# A minibinder against a uracil-DNA glycosylase-like protein

We start with a 69-residue helical minibinder that rests mainly its second and third helices against a uracil-DNA glycosylase-like domain-containing protein from Nitrospira sp. All structures and binding outcomes here are computed, with no measurements behind them.

The target: MNWEDLQSEISKCEECISRWRGHIADPLSMGEIPDPPAKVKVLFVGVAPTNRIGRNRGEHFYSSTRDNLRRELFRLLHDHFDVPVKGLPLEMGNSVFHGEGYFFVHAAKVRPVGQDAPPSEALLYCANRHLKAEITILAPQAVCFLGITNLGPVAFSLLNRRVSETAIRVSFCGWTGWVGLAPQPVRGNRERTGLVIAKLLSLIG

The starting design: SEDEDEDADDEPSEEIDKILMEAWDEIKKIDRALAAAAGVPSPNENGGFLTNKELGHIMDKLKKILRSQ

Here is the predicted structure of the unmutated complex.
Amino acid sequence: MNWEDLQSEISKCEECISRWRGHIADPLSMGEIPDPPAKVKVLFVGVAPTNRIGRNRGEHFYSSTRDNLRRELFRLLHDHFDVPVKGLPLEMGNSVFHGEGYFFVHAAKVRPVGQDAPPSEALLYCANRHLKAEITILAPQAVCFLGITNLGPVAFSLLNRRVSETAIRVSFCGWTGWVGLAPQPVRGNRERTGLVIAKLLSLIG
Amino acid sequence: SEDEDEDADDEPSEEIDKILMEAWDEIKKIDRALAAAAGVPSPNENGGFLTNKELGHIMDKLKKILRSQ
């Protein structure tokens, strides 16, 4: 299975929709995911597409320069990791981000209703079915989960190992790589997230 | 920290963004022409000598110059 086939499967997944039972604002609401770079150094994993109802509909990490996670991550990468992405037009920022070997996906493939975190059962199902396949196909050197509360359980479920604010070496489904778990890079957390990213980068060389 | 002035540093300017997009396209075009003239096979996604990171640094510097005027 290649990347395009997997994205087609994700877009048609009725089980993701059914498990979210009225907790979605827009089924299969993720827009097009761009093609990954040939080599992925670090795959960043966010929880879900934007959870704001009625505002920025259709907006997500790759489709809006105003996406909060994108803005905060790009600021962190620009200011501390020499990735000149901050404040650039959408396509330029994406091109620089991917050119550095970075890529981004969400663990959940549908937009939740409201501001709440997605239901744990639905998030775990989506991750074990779709995120696991994405990691296997992308074969990144490292995976960085962005969100301790929601993605800690996801990482444990996928890896059958506890992941913390450092890095561990893991193997599953023929993939071997480094995995780190960081808070979302928002106010008060930015330094912590930066330390996890720095550790992963030092390990992959 | 980032919340005090979050929109000021990242606030888009339509005029500046247009200049950046035009510069990005033109620099890539020139870079591809130079690589072709030199006969050097390029592994870069742009077909020239410059990577997207190098282009990004050029754009960041250009943006700072434009904002200082």
């Amino acid at each position: 299975m290649n990347w395009e086939d997997l994205q087609s499967e994700i877009s048609k997944c009725e089980e993701c929709i059914s498990r979210w039972r009225g907790h979605i604002a827009d089924p299969l609401s993720m827009g097009e995911i761009p093609d990954p770079p040939a080599k992925v150094k670090v795959l960043f994993v966010g929880v879900a597409p934007t959870n704001r109802i009625g505002r920025n509909r259709g907006e997500h990490f790759y489709s809006s320069t105003r996406d909060n996670l994108r803005r905060e991550l790009f600021r962190l990468l620009h200011d501390h990791f020499d990735v000149p992405v901050k404040g650039l037009p959408l396509e330029m920022g994406n091109s620089v981000f991917h050119g550095e070997g970075y890529f981004f996906v969400h663990a959940a493939k549908v937009r939740p209703v409201g501001q709440d975190a997605p239901p744990s059962e639905a998030l775990l199902y989506c991750a074990n079915r779709h995120l696991k396949a994405e990691i296997t196909i992308l074969a990144p050197q490292a995976v960085c989960f962005l969100g301790i509360t929601n993605l800690g359980p996801v990482a444990f479920s996928l890896l059958n190992r506890r992941v913390s604010e450092t890095a561990i070496r893991v193997s599953f489904c023929g993939w071997t790589g480094w995995v780190g778990l960081a808070p979302q890079p928002v106010r008060g957390n930015r330094e912590r997230t930066g330390l996890v990213i720095a550790k992963l980068l030092s390990l992959i060389g | 920290s980032e919340d005090e002035d979050e929109d000021a540093d990242d606030e888009p300017s339509e005029e500046i963004d247009k200049i950046l997009m035009e510069a990005w396209d033109e620099i890539k075009k020139i870079d591809r022409a130079l690589a072709a003239a030199a006969g050097v096979p390029s592994p870069n996604e742009n077909g020239g000598f410059l990577t997207n990171k190098e282009l990004g640094h050029i754009m960041d510097k250009l943006k700072k110059i434009l904002r200082s005027q």

On the binder's second helix, Asp17, Met21 and Trp24 cover a largely nonpolar target patch: Pro89, Met92, Ser95 and Val96. From the third, Lys53 pairs with target Asp82 and Glu100, while His57 hydrogen-bonds to Asp82. On the first, Glu6 reaches target Arg71.

## 1. Positions 17 and 56

Were the binder to take on aspartate 17 to phenylalanine and glycine 56 to glutamate, we would expect weaker binding. Asp17 rests against target Pro89, and Gly56 grazes target Pro84 and Val96. A carboxylate may suit those nonpolar neighbours poorly, but the mutant cannot be placed reliably, so that is only an inference.

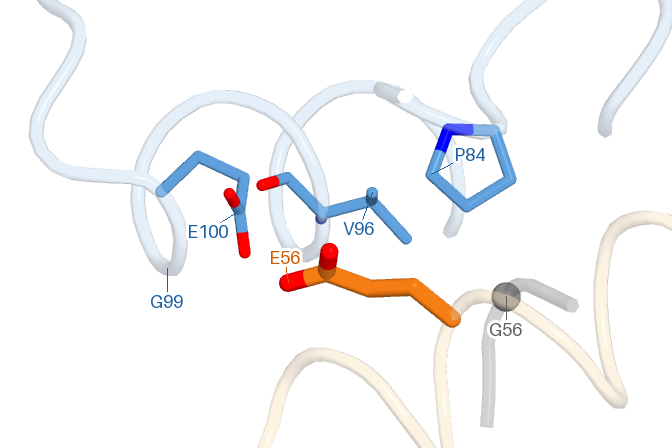
Glycine 56 to glutamate is overlaid on the earlier pose, with the old residue gray, the new orange, and target Pro84, Val96 and Glu100 blue. These views use one predicted model apiece and draw its polar contacts as dashes; the text counts only contacts that most of the models share.

## 2. Positions 20 and 53

If we change leucine 20 to glutamine and lysine 53 to arginine, the binder is predicted to hold far less strongly. Leu20 brushes target Pro89 and Met92, while Lys53 bridges target Asp82 and Glu100. No dependable pose emerges. Arginine keeps the charge, so its shape, or glutamine's polarity, may be responsible.

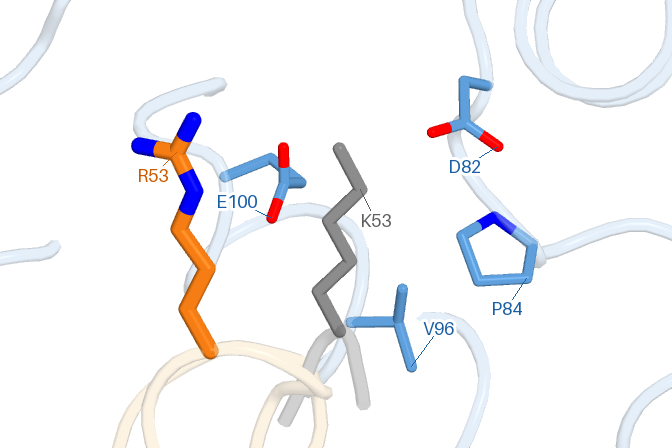
Lysine 53 to arginine is overlaid on the earlier pose beside target Asp82 and Glu100.

## 3. Positions 6 and 24

Computed against the running best, glutamate 6 to tyrosine with tryptophan 24 to arginine comes out strongly negative for binding. We remove the charge that pairs with target Arg71 and the ring covering target Met92, Ser95 and Val96. Either loss could matter, and the mutant's placement is uncertain.

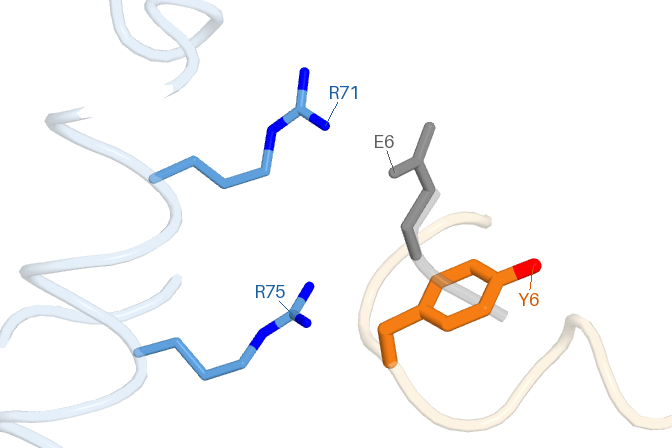
Glutamate 6 to tyrosine is overlaid on the earlier pose near target Arg71 and Arg75.

## 4. Positions 53, 56 and 57

Looking at lysine 53 to threonine, glycine 56 to methionine and histidine 57 to isoleucine, the predicted verdict is very unfavorable. Both residues that bond to target Asp82 are replaced, and bulk arrives beside target Pro84. We get no trustworthy pose and cannot separate these effects.

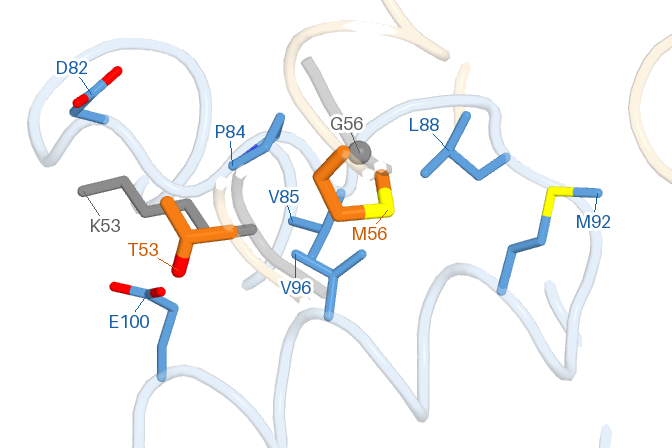
Lysine 53 to threonine and glycine 56 to methionine are overlaid on the earlier pose near target Asp82, Pro84 and Glu100.

## 5. Positions 7 and 60

With aspartate 7 to glutamate and aspartate 60 to glutamine, affinity is estimated to be higher than that of the running best. Asp7 skims target Arg71, whereas Glu7 finds no lasting partner here. Asp60 lies against target His78; the longer, neutral Gln60 reaches target Pro84 and Leu88 and hydrogen-bonds to the Lys86 backbone. That reach plausibly explains the gain, and we carry both substitutions forward.

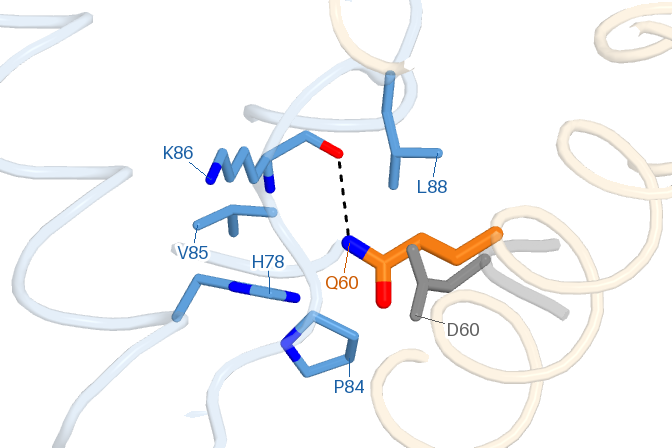
Aspartate 60 to glutamine appears with target His78, Pro84, Lys86 and Leu88.

## 6. Positions 10 and 20

The mutant with aspartate 10 to glutamate and leucine 20 to tyrosine is modelled to bind far worse. Position 10 lets go of target Lys86, and binder Lys63 loses its hydrogen bond to the target's Gly87 backbone. Tyr20 meets target Pro89 just as leucine does. These modest changes do not fully explain so large a drop.

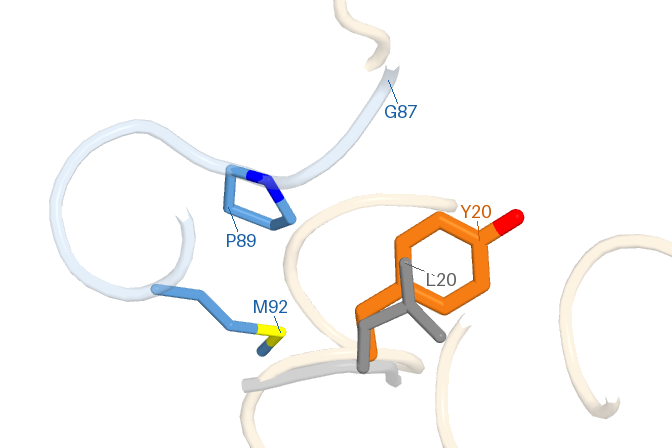
Leucine 20 to tyrosine appears with target Gly87, Pro89 and Met92.

## 7. Positions 24 and 57

Were we to change tryptophan 24 to asparagine and histidine 57 to aspartate, the predicted result would be a large loss of binding. The pose is unresolved. A small amide probably cannot replace the ring on target Met92 and Val96, and Asp57 may repel histidine's former partner, target Asp82.

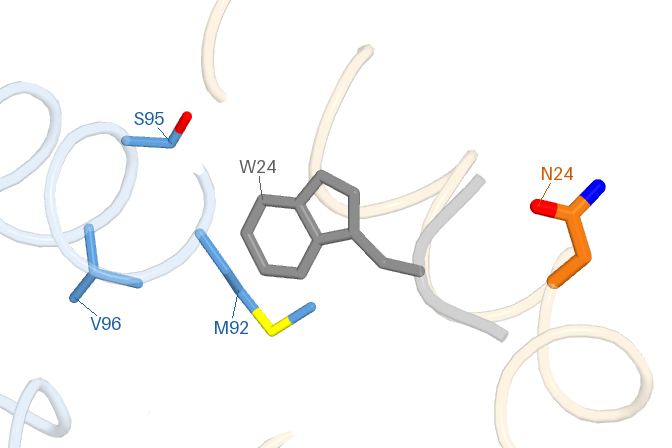
Tryptophan 24 to asparagine is overlaid on the earlier pose against target Met92, Ser95 and Val96.

## 8. Positions 3, 24 and 52

If we change aspartate 3 to glutamate, tryptophan 24 to glutamine and asparagine 52 to serine, expected binding is much weaker. Asp3 only grazes target Arg190, while Asn52 hydrogen-bonds to the target's Ser95 backbone. Again a mutant lacking Trp24 has no reliable placement, which suggests, without isolating it, that the ring's packing matters.

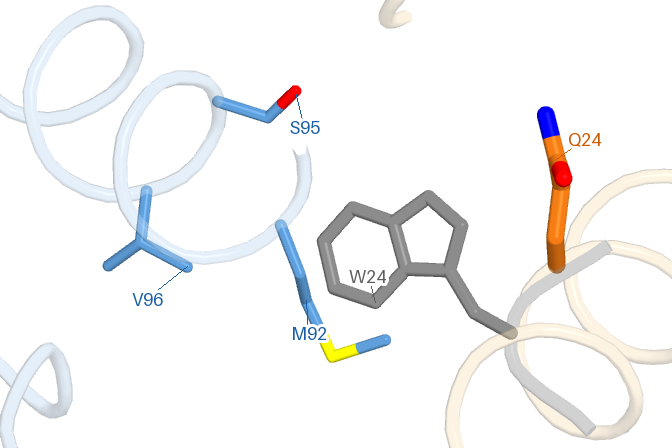
Tryptophan 24 to glutamine is overlaid on the earlier pose against target Met92, Ser95 and Val96.

## 9. Positions 6 and 56

Computed against the running best, glutamate 6 to tyrosine with glycine 56 to tryptophan is negative for binding. Position 6 loses its faint touch on target Arg71. Where glycine makes little contact, Trp56 presses against target His78, Pro84 and Leu88 and bonds to the Lys86 backbone. But the binder shifts, and despite gains elsewhere, its Trp24 and Asn52 leave target Ser95. The bulk may be levering it out of position.

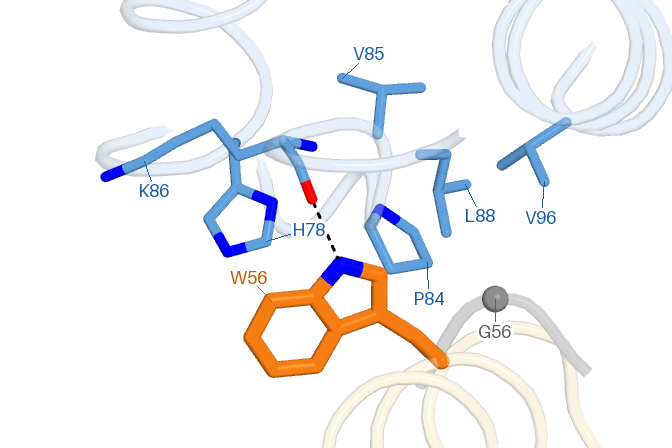
Glycine 56 to tryptophan appears with target His78, Pro84, Lys86 and Leu88.

## 10. Positions 2 and 10

Looking at glutamate 2 to alanine and aspartate 10 to asparagine, the computed verdict is neutral. Position 2, previously free, now brushes target Arg75, while position 10 releases target Lys86, suggesting that contact is dispensable. We keep neither substitution.

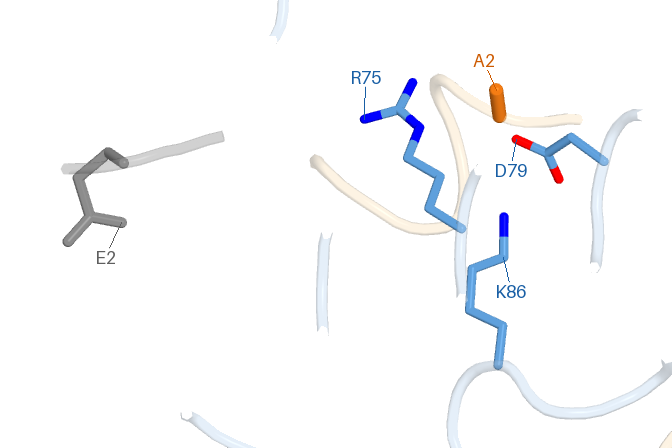
Glutamate 2 to alanine appears near target Arg75, with the old binder overlaid on the new pose.

## 11. Positions 56 and 59

With glycine 56 to tyrosine and methionine 59 to tyrosine, estimated affinity is lower than that of the running best. Tyr56 engages much the same surface as tryptophan, and Tyr59 keeps target Met92 while adding Leu88 and Pro89. Again the binder moves: its Asp17 and Leu20 leave target Pro89, Trp24 leaves target Ser95, and Glu45 approaches the like-charged target Glu100. Those costs apparently outweigh the added packing.

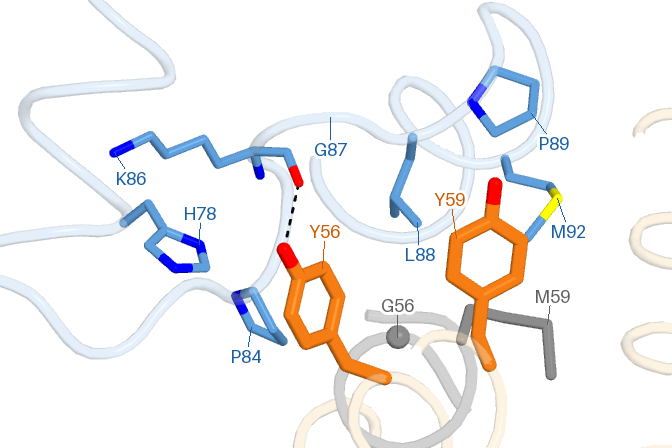
Glycine 56 to tyrosine and methionine 59 to tyrosine appear with target His78, Pro84, Leu88 and Met92.

## 12. Positions 51, 52 and 57

The mutant with threonine 51 to serine, asparagine 52 to aspartate and histidine 57 to arginine is predicted to bind better. Loop position 51 has no stable target contact either way. Asp52 stays against target Ser95 but loses the backbone hydrogen bond. Arg57 remains on target Pro84 and turns the hydrogen bond with Asp82 into a salt bridge, a plausible source of the gain. All three join the running best.

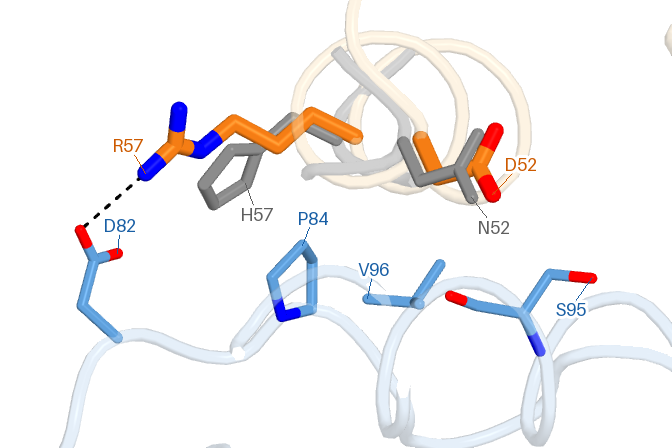
Histidine 57 to arginine and asparagine 52 to aspartate appear with target Asp82, Pro84 and Ser95.

## 13. Positions 21 and 63

Were the binder to take on methionine 21 to arginine and lysine 63 to arginine, predicted binding would improve. Arg21 gives up target Pro89, keeps Met92 and forms a salt bridge with Glu91. Arg63 retains the bond to the target's Gly87 backbone and adds packing there. Arginine's long stem and charged tip seem to suit both sites, and we keep both substitutions.

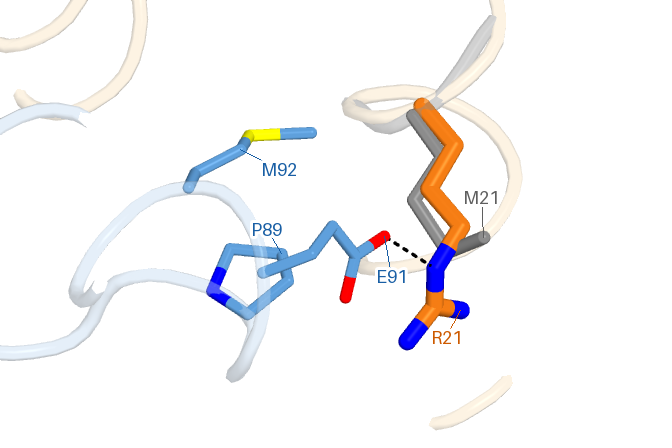
Methionine 21 to arginine appears with target Pro89, Glu91 and Met92.

## 14. Positions 60 and 63

If we change glutamine 60 to valine and arginine 63 to valine, modelled binding weakens. Val60 still packs, but glutamine's hydrogen bonds to target His78 and the Lys86 backbone vanish, as does arginine's to Gly87. Elsewhere, binder Glu6 loses a salt bridge with target Arg75. This target loop seems to prefer long hydrogen-bond donors.

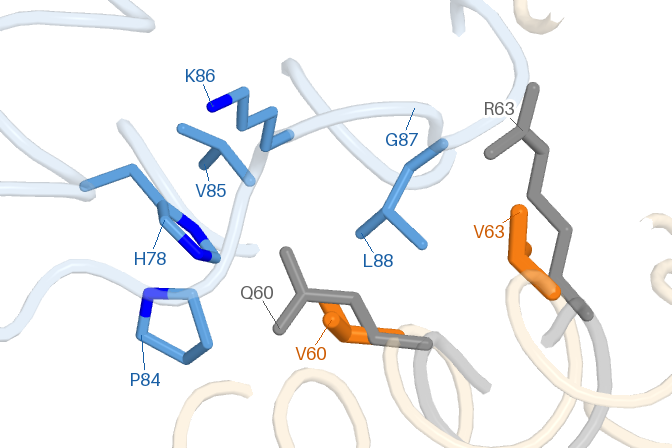
Glutamine 60 to valine and arginine 63 to valine appear with target His78, Lys86 and Gly87.

## 15. Positions 45 and 56

Computed against the running best, glutamate 45 to aspartate with glycine 56 to glutamate is sharply negative for binding. Glu45, in a loop, only skims target Ala38; Gly56 sits close to target Pro84, Leu88 and Val96. No convincing pose results, perhaps because a charged side chain is crowded against that nonpolar surface.

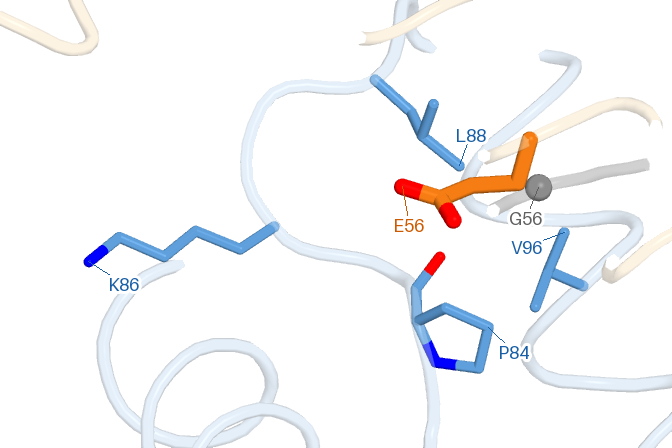
Glycine 56 to glutamate appears with target Pro84, Lys86, Leu88 and Val96.

## What this target wants

The best design overall is mutant 13, which includes the substitutions from mutants 5 and 12. It has a confidently modelled interface and is predicted to bind far better than the start.

Its sequence: SEDEDEEADDEPSEEIDKILREAWDEIKKIDRALAAAAGVPSPNENGGFLSDKELGRIMQKLRKILRSQ

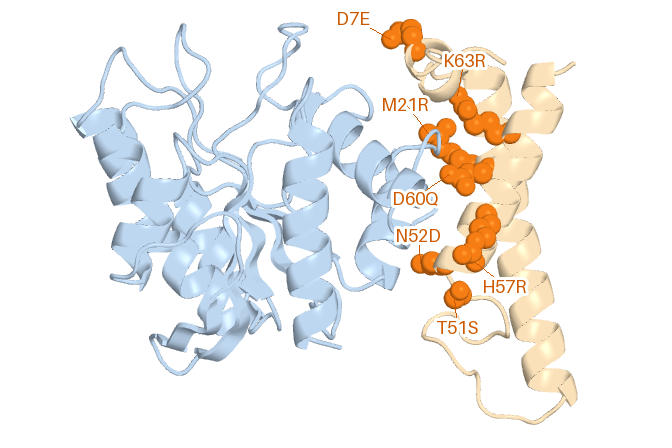
The final complex shows the target in pale blue and the binder in pale orange, with side chains that differ from the start as orange spheres.

Because substitutions always come in groups here, each position's role is an inference. On the binder's second helix, the predictions favor nonpolar Leu20 and Trp24 around target Met92, with Arg21 reaching target Glu91. On the third, they favor positive charges, Lys53 and Arg57, facing the target's acidic Asp82 and Glu100 patch, and long donors, Gln60 and Arg63, for the target backbone at Lys86 and Gly87. Binder Glu6 and Glu7 pair with target Arg75 and Arg71 in the final model, though these contacts come and go.

The predictions argue against polar replacements for Trp24 and short nonpolar side chains at binder positions 60 and 63. They also favor leaving glycine at 56, since every mutant with something larger there fares worse, even when the new side chain makes contacts of its own.